# Minibinder design against a thiamine-binding protein domain

The target is a thiamine-binding protein domain-containing protein from Planctomycetota.

Target sequence: MVLLEMSIVPLGQGESVSQYVARCVEIIERSGLSYELHAMGTIVEGELGQVLDLMRQCIEEVAKSANRVTCTAKIDYRQGVTGGIRSKVASVREKLGRVAGPN

Starting binder sequence: DNFYIDVVLEIDLYKDKETGEAYIRVEIVIRFKKSGGKRWKVIKAVVELRSKDKDTIDKAFTIIEDVIEDFEDRAEDVFDDDDDD

The two are predicted to dock like this:
């Protein structure tokens, strides 16, 4: 399980930005993944393959109407190689000088 | 061991109307830290592809996923050379 934060921007656009955003939101809604839309981008929660596939679909959709598309993304891993800890609570407790809770 | 992992992607796609090809450049930055460790390990990769439009994006995303999963699977091996406290 990961959190994906992404921002997709068409350059040299042929249509309005709001039209591209609306199409991407539709794709995200059809995915069934939990998401939040913000002014600077979108946050989606899912498995790594799911969020990457979603990002790919959104980029492809925007690219239908624009010759150049940029995307910036950050993926925060909640399913590290061990521990199974959700969110960043473990990193905060580490900052306090101890390992707290289960792995 | 617990690891904190994050990935930053910067993707730039350009379509050439004359050839029908797409050019994509992806910068991948993967950061790892052991829980309780002091050091971050940082791996940077750049992927550039030119191919037919629909193939280029699909190929890039296959590579992105493979890169991320490979380093996720080998996160402990990345730290084998370090003496983390």
């Amino acid at each position: 399980m990961v959190l994906l934060e992404m921002s997709i921007v068409p350059l040299g656009q042929g249509e309005s930005v709001s039209q591209y955003v609306a199409r991407c939101v539709e794709i995200i809604e059809r995915s069934g993944l939990s998401y939040e839309l913000h002014a600077m981008g979108t946050i989606v929660e899912g498995e790594l393959g799911q969020v990457l596939d979603l990002m790919r679909q959104c980029i492809e959709e925007v690219a239908k109407s624009a010759n150049r598309v940029t995307c910036t993304a950050k993926i925060d891993y909640r399913q590290g190689v061990t521990g199974g800890i959700r969110s960043k609570v473990a990193s905060v407790r580490e900052k306090l000088g101890r390992v707290a809770g289960p792995n | 061991d617990n690891f904190y992992i994050d990935v930053v992607l910067e993707i730039d796609l350009y379509k050439d109307k004359e050839t029908g090809e797409a050019y994509i450049r992806v910068e991948i930055v993967i950061r790892f830290k052991k829980s309780g460790g002091k050091r971050w390990k940082v791996i940077k990769a750049v992927v550039e592809l030119r191919s037919k439009d629909k193939d280029t994006i699909d190929k890039a995303f296959t590579i992105i996923e493979d890169v991320i999963e490979d380093f996720e699977d080998r996160a402990e091996d990345v730290f084998d050379d370090d003496d983390d406290d």

All structures and effects on binding described here are computed, not measured, and reflect how a structure prediction model judges the interface.

## 1. V7I + L13N

V7I + L13N leaves predicted affinity about the same, so the starting design remains the baseline. Binder Ile7 keeps its backbone hydrogen bond to target Ile75 and adds contact with Tyr77. Binder Asn13 keeps the backbone bond to target Val69 but rests against Ile59 instead of Val69, and the pose shifts. Both substitutions may be tolerated because the backbone pairing between the strands survives.

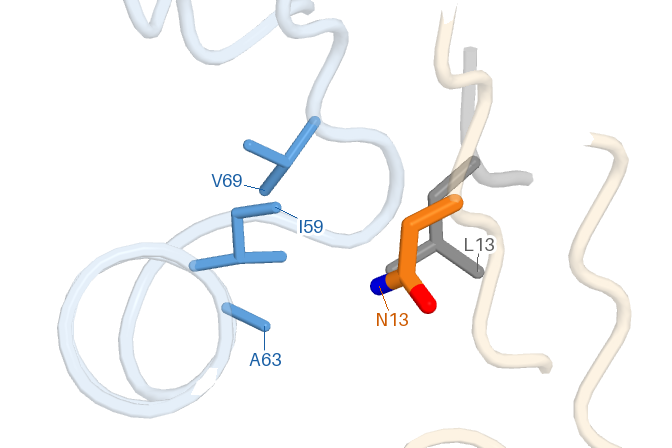
L13N is shown with the old side chain in gray, the new one in orange, and target Ile59, Ala63 and Val69 in blue. The close-ups each come from a single predicted structure, whose polar contacts are dashed; a bond that most other predictions lack is treated as absent in the text.

## 2. L9V + I64E

With L9V + I64E, predicted affinity decreases sharply. In the baseline, binder Leu9 on the first strand lies against target Ala73, and Ile64 on the binder helix touches target Leu52. The variant cannot be placed reliably, so its contacts are unknown. Shortening one hydrophobic side chain and putting a charge in place of another plausibly undermines the nonpolar interface.

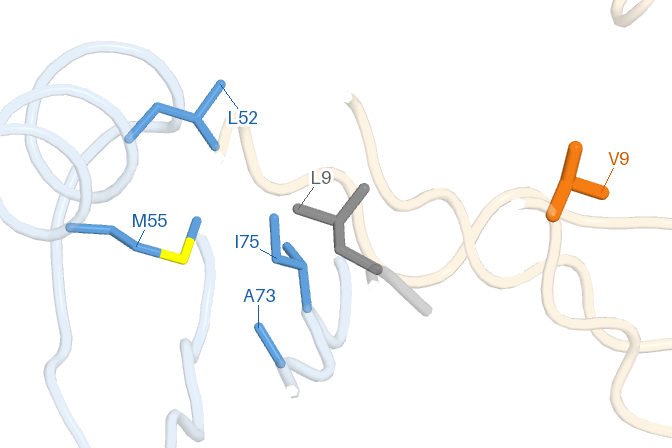
L9V is overlaid on the baseline pose, with target Leu52, Met55, Ala73 and Ile75.

## 3. D1N + D6L + V7I

D1N + D6L + V7I is predicted to bind better and becomes the baseline. Binder Asp6 touches target Lys74 but sits close to the like charge of Asp76, whereas Leu6 rests against that aspartate with no charge to repel it. Binder Ile7 retains the backbone bond to target Ile75, and binder residue 1 stays peripheral. Relief of repulsion is a reasonable explanation, although D6L is not tested alone.

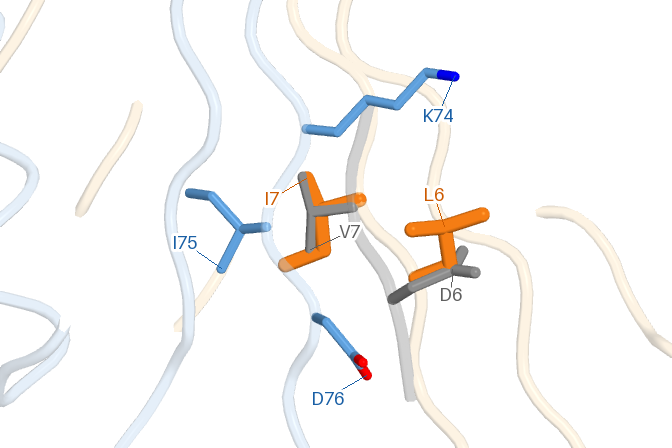
V7I and D6L appear beside target Lys74, Ile75 and Asp76.

## 4. I5L + L9F + D12E

I5L + L9F + D12E is inferior by the score. Binder Leu5 meets target Tyr77 much as isoleucine does. Binder Phe9 reaches beyond target Ala73 to Leu52, Met55 and Ile75, but binder Ile64 loses target Leu52, and Glu12 fails to keep Asp12's salt bridge to target Arg68. The lost ion pair or crowding by the ring may outweigh the wider contact.

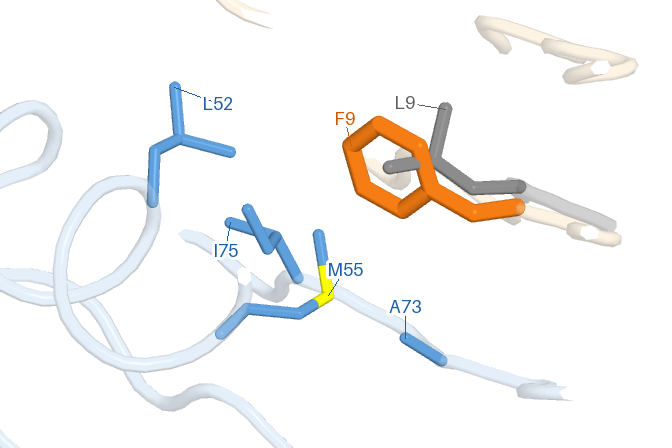
L9F is shown among target Leu52, Met55, Ala73 and Ile75.

## 5. L9S + F61W

Predicted binding for L9S + F61W is worse than for the baseline. Binder Ser9 keeps the backbone bond to target Ala73 but gives up leucine's nonpolar contact with it. Binder Phe61 spans Leu52, Met55, Arg56 and Ile59 on the target helix; Trp61 leaves Leu52 and Met55 and hydrogen-bonds to target Glu60. The new polar bond apparently does not repay the hydrophobic contact lost at these positions.

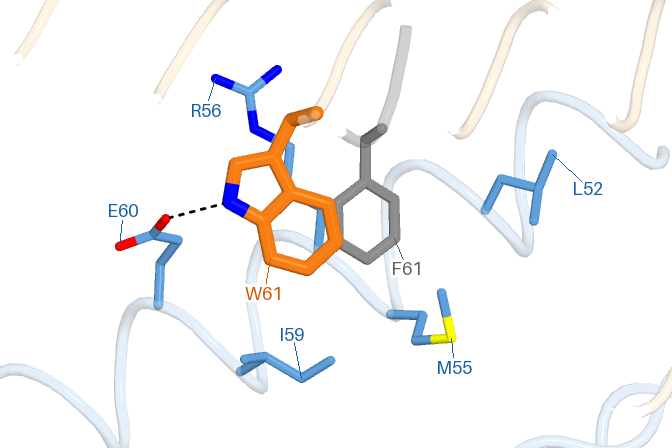
F61W is shown with target Leu52, Met55, Arg56, Ile59 and Glu60.

## 6. L9F + L13M + I64P

L9F + L13M + I64P is predicted to bind far worse, and no dependable complex emerges. In the baseline, binder Leu9 and Leu13 pair with target Ala73 and Val69, while binder Ile64 meets target Leu52. Proline lacks the backbone hydrogen that a helix needs, making Pro64 a natural suspect, but the strand substitutions may contribute.

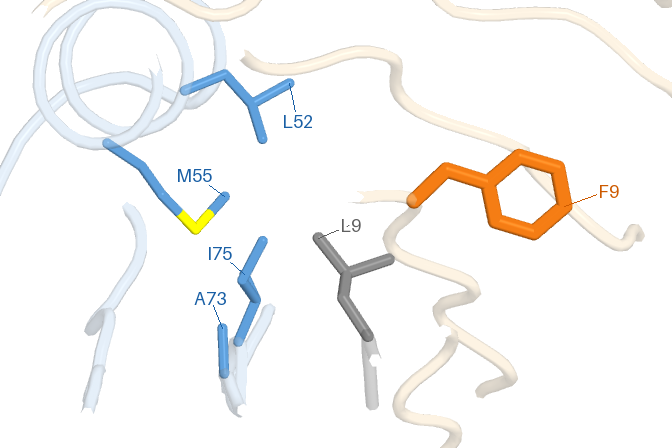
L9F is laid onto the baseline pose near target Leu52, Met55, Ala73 and Ile75.

## 7. I5L + F61L

For I5L + F61L, predicted affinity decreases. Binder Leu5 preserves the interactions with target Tyr77. Binder Leu61 still reaches target Arg56 and Ile59 but no longer Leu52 or Met55, and nearby binder Ile57 and Ile64 lose their contacts with target Glu60 and Leu52. This suggests that leucine is too small to cover the patch under the phenyl ring.

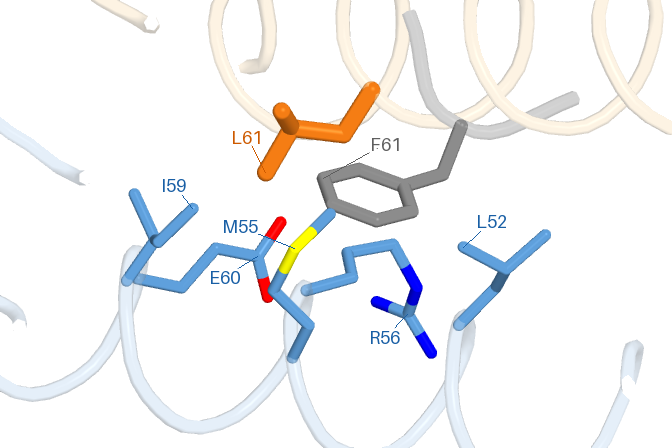
F61L appears opposite target Leu52, Met55, Arg56, Ile59 and Glu60.

## 8. L9Y + I11F + Y14N

L9Y + I11F + Y14N is predicted to bind worse. Binder Tyr9 adds contact with target Leu52, Met55 and Ile75, binder Phe11 retains target Ile59 and Cys71, and binder Asn14 settles against target Arg68. However, binder Asp12 loses its salt bridge and Ile64 comes away from target Leu52. Both losses echo variant 4, hinting that a ring at position 9 disturbs the surrounding fit.

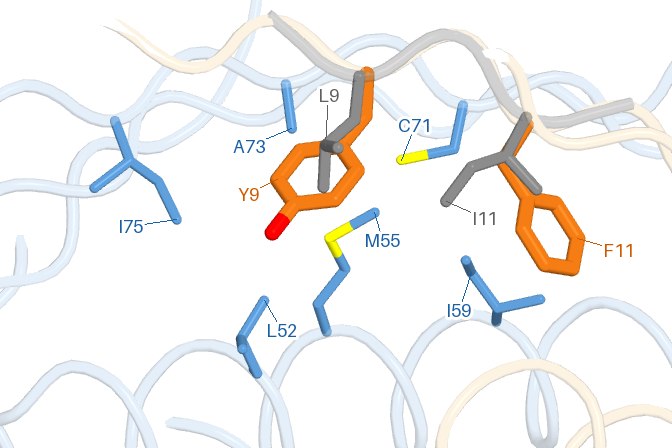
L9Y and I11F are shown with target Leu52, Met55, Ile59, Cys71, Ala73 and Ile75.

## 9. V8D + D12E + F61L

V8D + D12E + F61L is inferior to the baseline by the score. Binder Asp8 forms a salt bridge to target Lys74, which valine only grazes, and binder Glu12 this time holds the bridge to target Arg68. Binder Leu61, though, keeps only target Arg56 from the phenylalanine's patch. An extra ion pair seems unable to make up for the missing hydrophobic contact.

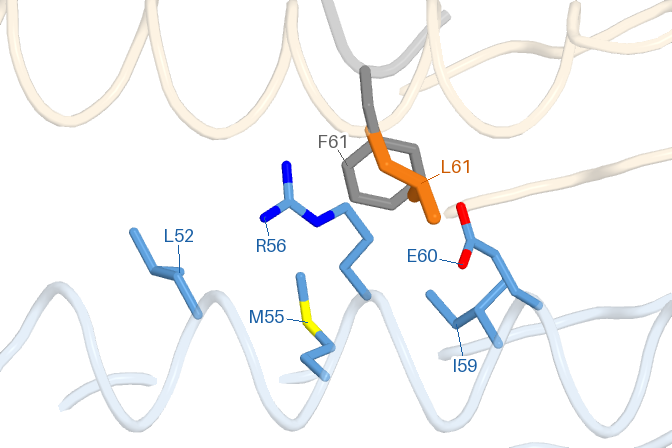
F61L is drawn with target Leu52, Met55, Arg56, Ile59 and Glu60.

## 10. L9N + Y14M + E65D

L9N + Y14M + E65D brings a large decrease in predicted affinity. Binder Asn9 retains only the backbone bond to target Ala73, while binder Met14 leans on target Arg68. The shorter Asp65 hardly reaches target Leu52, which also loses binder Phe61 and Ile64, although it gains Ile68. A polar amide in nonpolar surroundings and a looser fit around Leu52 could both be costly.

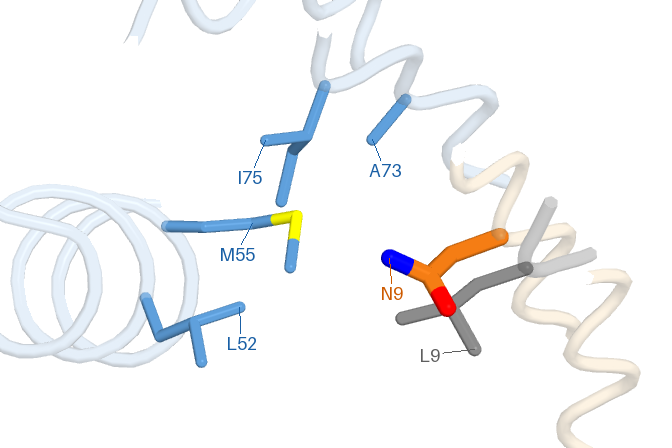
L9N is shown near target Leu52, Met55, Ala73 and Ile75.

## 11. F3L + E65R

With F3L + E65R, predicted affinity increases, and both substitutions join the baseline. Binder residue 3 has no consistent target contact before or after. Binder Arg65 lies against target Leu52 as glutamate does, with no new salt bridge, and binder Ile64 loses its contact with that leucine. The contacts do not explain the gain or show which substitution supplies it.

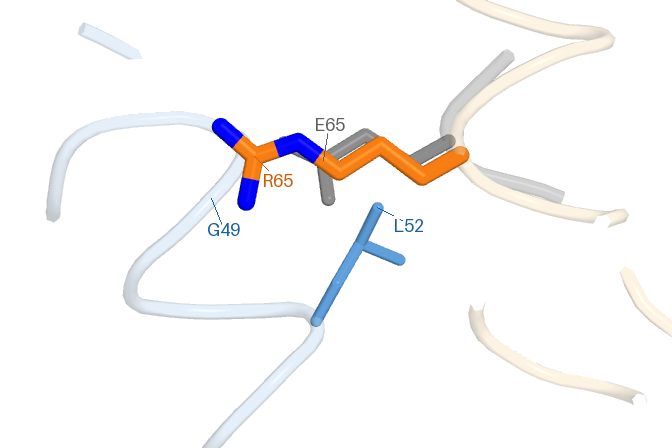
E65R appears beside target Gly49 and Leu52.

## 12. K17P + I57L + E72M

K17P + I57L + E72M is about level with the new baseline by the score and is not carried forward. Binder Pro17 makes firmer contact with target Asn67, and binder Leu57 adds target Arg56 and Ile59 to the contact with Glu60. Binder Met72 stays against target Tyr77 but loses glutamate's hydrogen bond. These changes may cancel, or each may matter little.

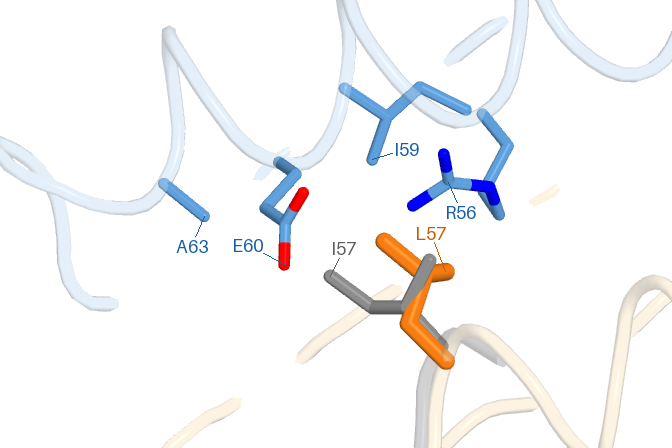
I57L is shown with target Arg56, Ile59, Glu60 and Ala63.

## 13. I7M + K15L

I7M + K15L leaves predicted affinity essentially unchanged, and the baseline stands. Binder Met7 reproduces isoleucine's interactions with target Ile75 and Tyr77. Binder Leu15 loses lysine's hydrogen bond to the backbone of target Ala63, but still touches Ala63 and Asn67 and keeps its backbone bond to Asn67. The lysine's hydrogen bond therefore looks dispensable in this setting.

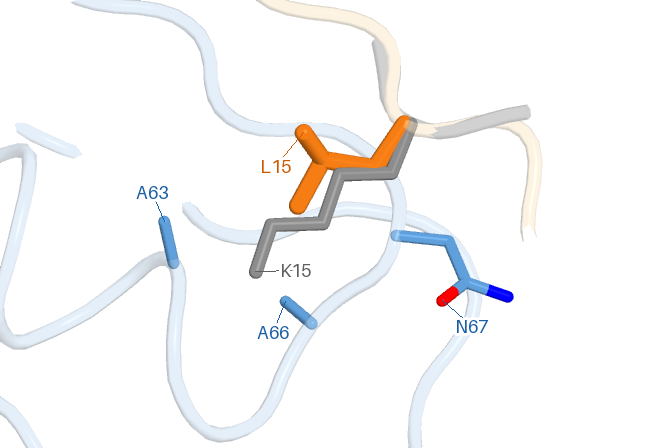
K15L is shown with the old binder laid onto the new pose, beside target Ala63, Ala66 and Asn67.

## 14. I5Q + L13V

I5Q + L13V is predicted to bind worse. Binder Gln5 still meets target Tyr77, though with a more polar side chain. Binder Val13 keeps the backbone bond to target Val69 but loses the packing, and binder Lys15 loosens its hold on target Ala63 and Asn67. Variant 1 also gives up packing against Val69 without a net penalty, so that loss alone is an incomplete explanation.

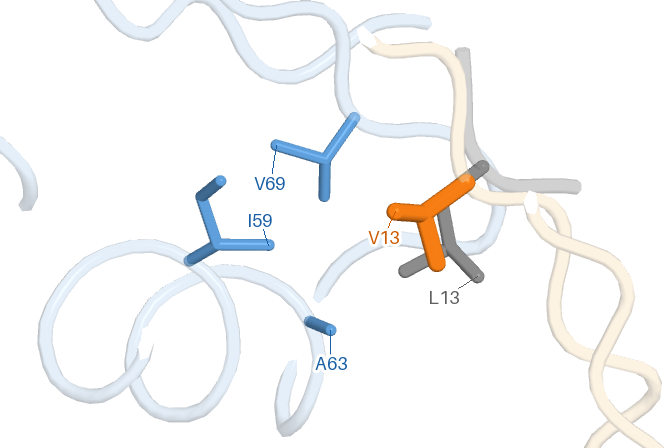
L13V appears with target Ile59, Ala63 and Val69.

## 15. L9Y + F61K

L9Y + F61K is far inferior by the score, and its placement on the target is uncertain. In the baseline, binder Leu9 and Phe61 converge on target Met55 from the strand and the helix. A bulkier residue at one position and a charge at the other probably disrupt this shared hydrophobic core.

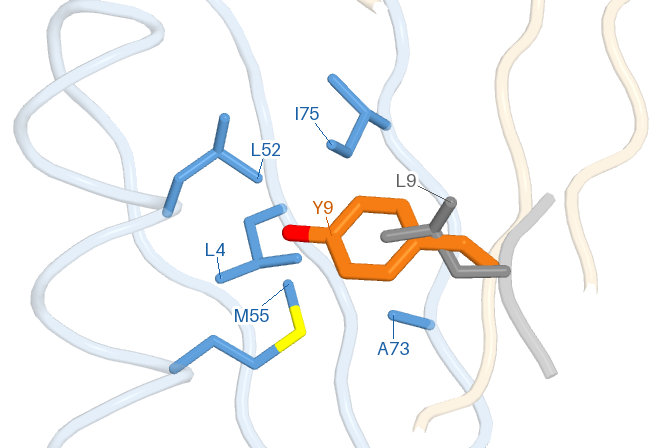
L9Y is superimposed on the baseline pose, with target Leu4, Leu52, Met55, Ala73 and Ile75.

## 16. Y14D + K59D + F61L

With Y14D + K59D + F61L, predicted affinity decreases. Binder Asp14 touches target Arg68 as tyrosine does, but the salt bridge from binder Asp12 disappears. Binder residue 59 makes no lasting target contact in either form, and Leu61 again holds only target Arg56. The recurring loss of hydrophobic coverage is a likely contributor, alongside the broken ion pair.

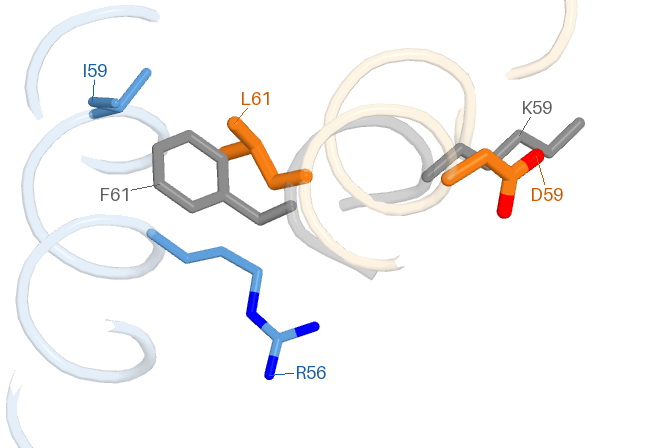
F61L and K59D are shown with the old binder laid onto the new pose, along with target Arg56 and Ile59.

## 17. L6D + L9K + F61R

L6D + L9K + F61R is predicted to bind much worse, with no trustworthy pose to inspect. L6D restores an acid at the position facing target Asp76. The other substitutions put positive charges where binder Leu9 and Phe61 cover target Leu52, Met55, Ile59 and Ala73. Burying charges there would be expected to carry a heavy cost in lost hydration.

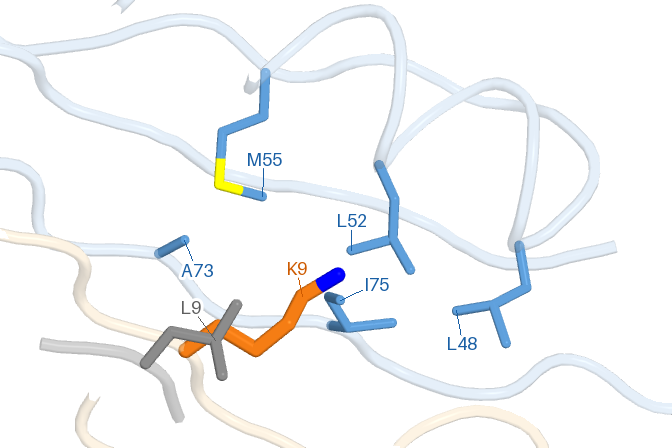
L9K is overlaid on the baseline pose, with target Leu48, Leu52, Met55, Ala73 and Ile75.

## 18. E10Q + D12E + F61L

E10Q + D12E + F61L is inferior by the score. Binder Gln10 gains a hydrogen bond to target Thr72, but binder Glu12 loses the salt bridge to target Arg68, and binder Leu61 gives up target Leu52 and Met55. Every variant containing F61L falls behind, whatever accompanies it, which points to a preference for phenylalanine without isolating its effect.

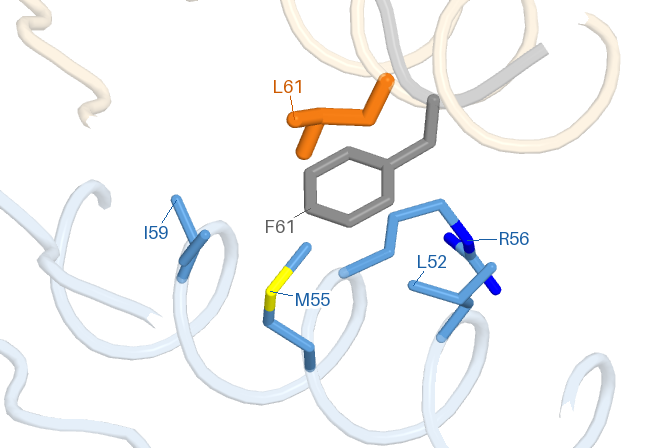
F61L is shown against target Leu52, Met55, Arg56 and Ile59.

## Final design

The best design is variant 11, which carries D1N + F3L + D6L + V7I + E65R relative to the start. It is predicted to bind better than the starting design, and its interface is modelled with confidence.

Final binder sequence: NNLYILIVLEIDLYKDKETGEAYIRVEIVIRFKKSGGKRWKVIKAVVELRSKDKDTIDKAFTIIRDVIEDFEDRAEDVFDDDDDD

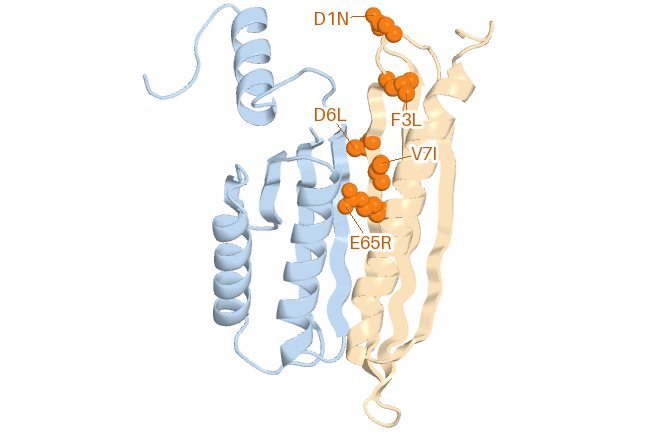
The whole final complex is shown with the target in pale blue, the binder in pale orange and the side chains that differ from the start as orange spheres.

## What this target wants from a binder

The predictions favor a binder strand that runs antiparallel to the target's, with backbone hydrogen bonds from binder positions 5, 7, 9, 11, 13 and 15 to target Tyr77, Ile75, Ala73, Cys71, Val69 and Asn67. The best design has isoleucine at 5, 7 and 11 and leucine at 13, although positions 7, 13 and 15 accept some alternatives.

At the center, they favor a medium-sized aliphatic residue, leucine, at binder position 9 and phenylalanine at 61, together covering target Leu52, Met55, Ile59 and Ala73. Binder Arg65 and Ile68 extend the cover over target Leu52, with Ile68 also reaching Leu48. Around the edge, the favored design places uncharged Leu6 beside target Asp76, pairs binder Asp12 and Asp58 with target Arg68 and Arg56, and hydrogen-bonds binder Glu72 to target Tyr77.

The predictions disfavor smaller, polar, charged or aromatic replacements at binder position 9, and leucine, tryptophan or a positive charge at 61. They also argue against glutamate or proline at 64, aspartate at 6 and, less clearly, glutamate at 12. Because the substitutions come in groups, each preference is an inference, but added contacts elsewhere never rescue a variant that alters binder Leu9 or Phe61.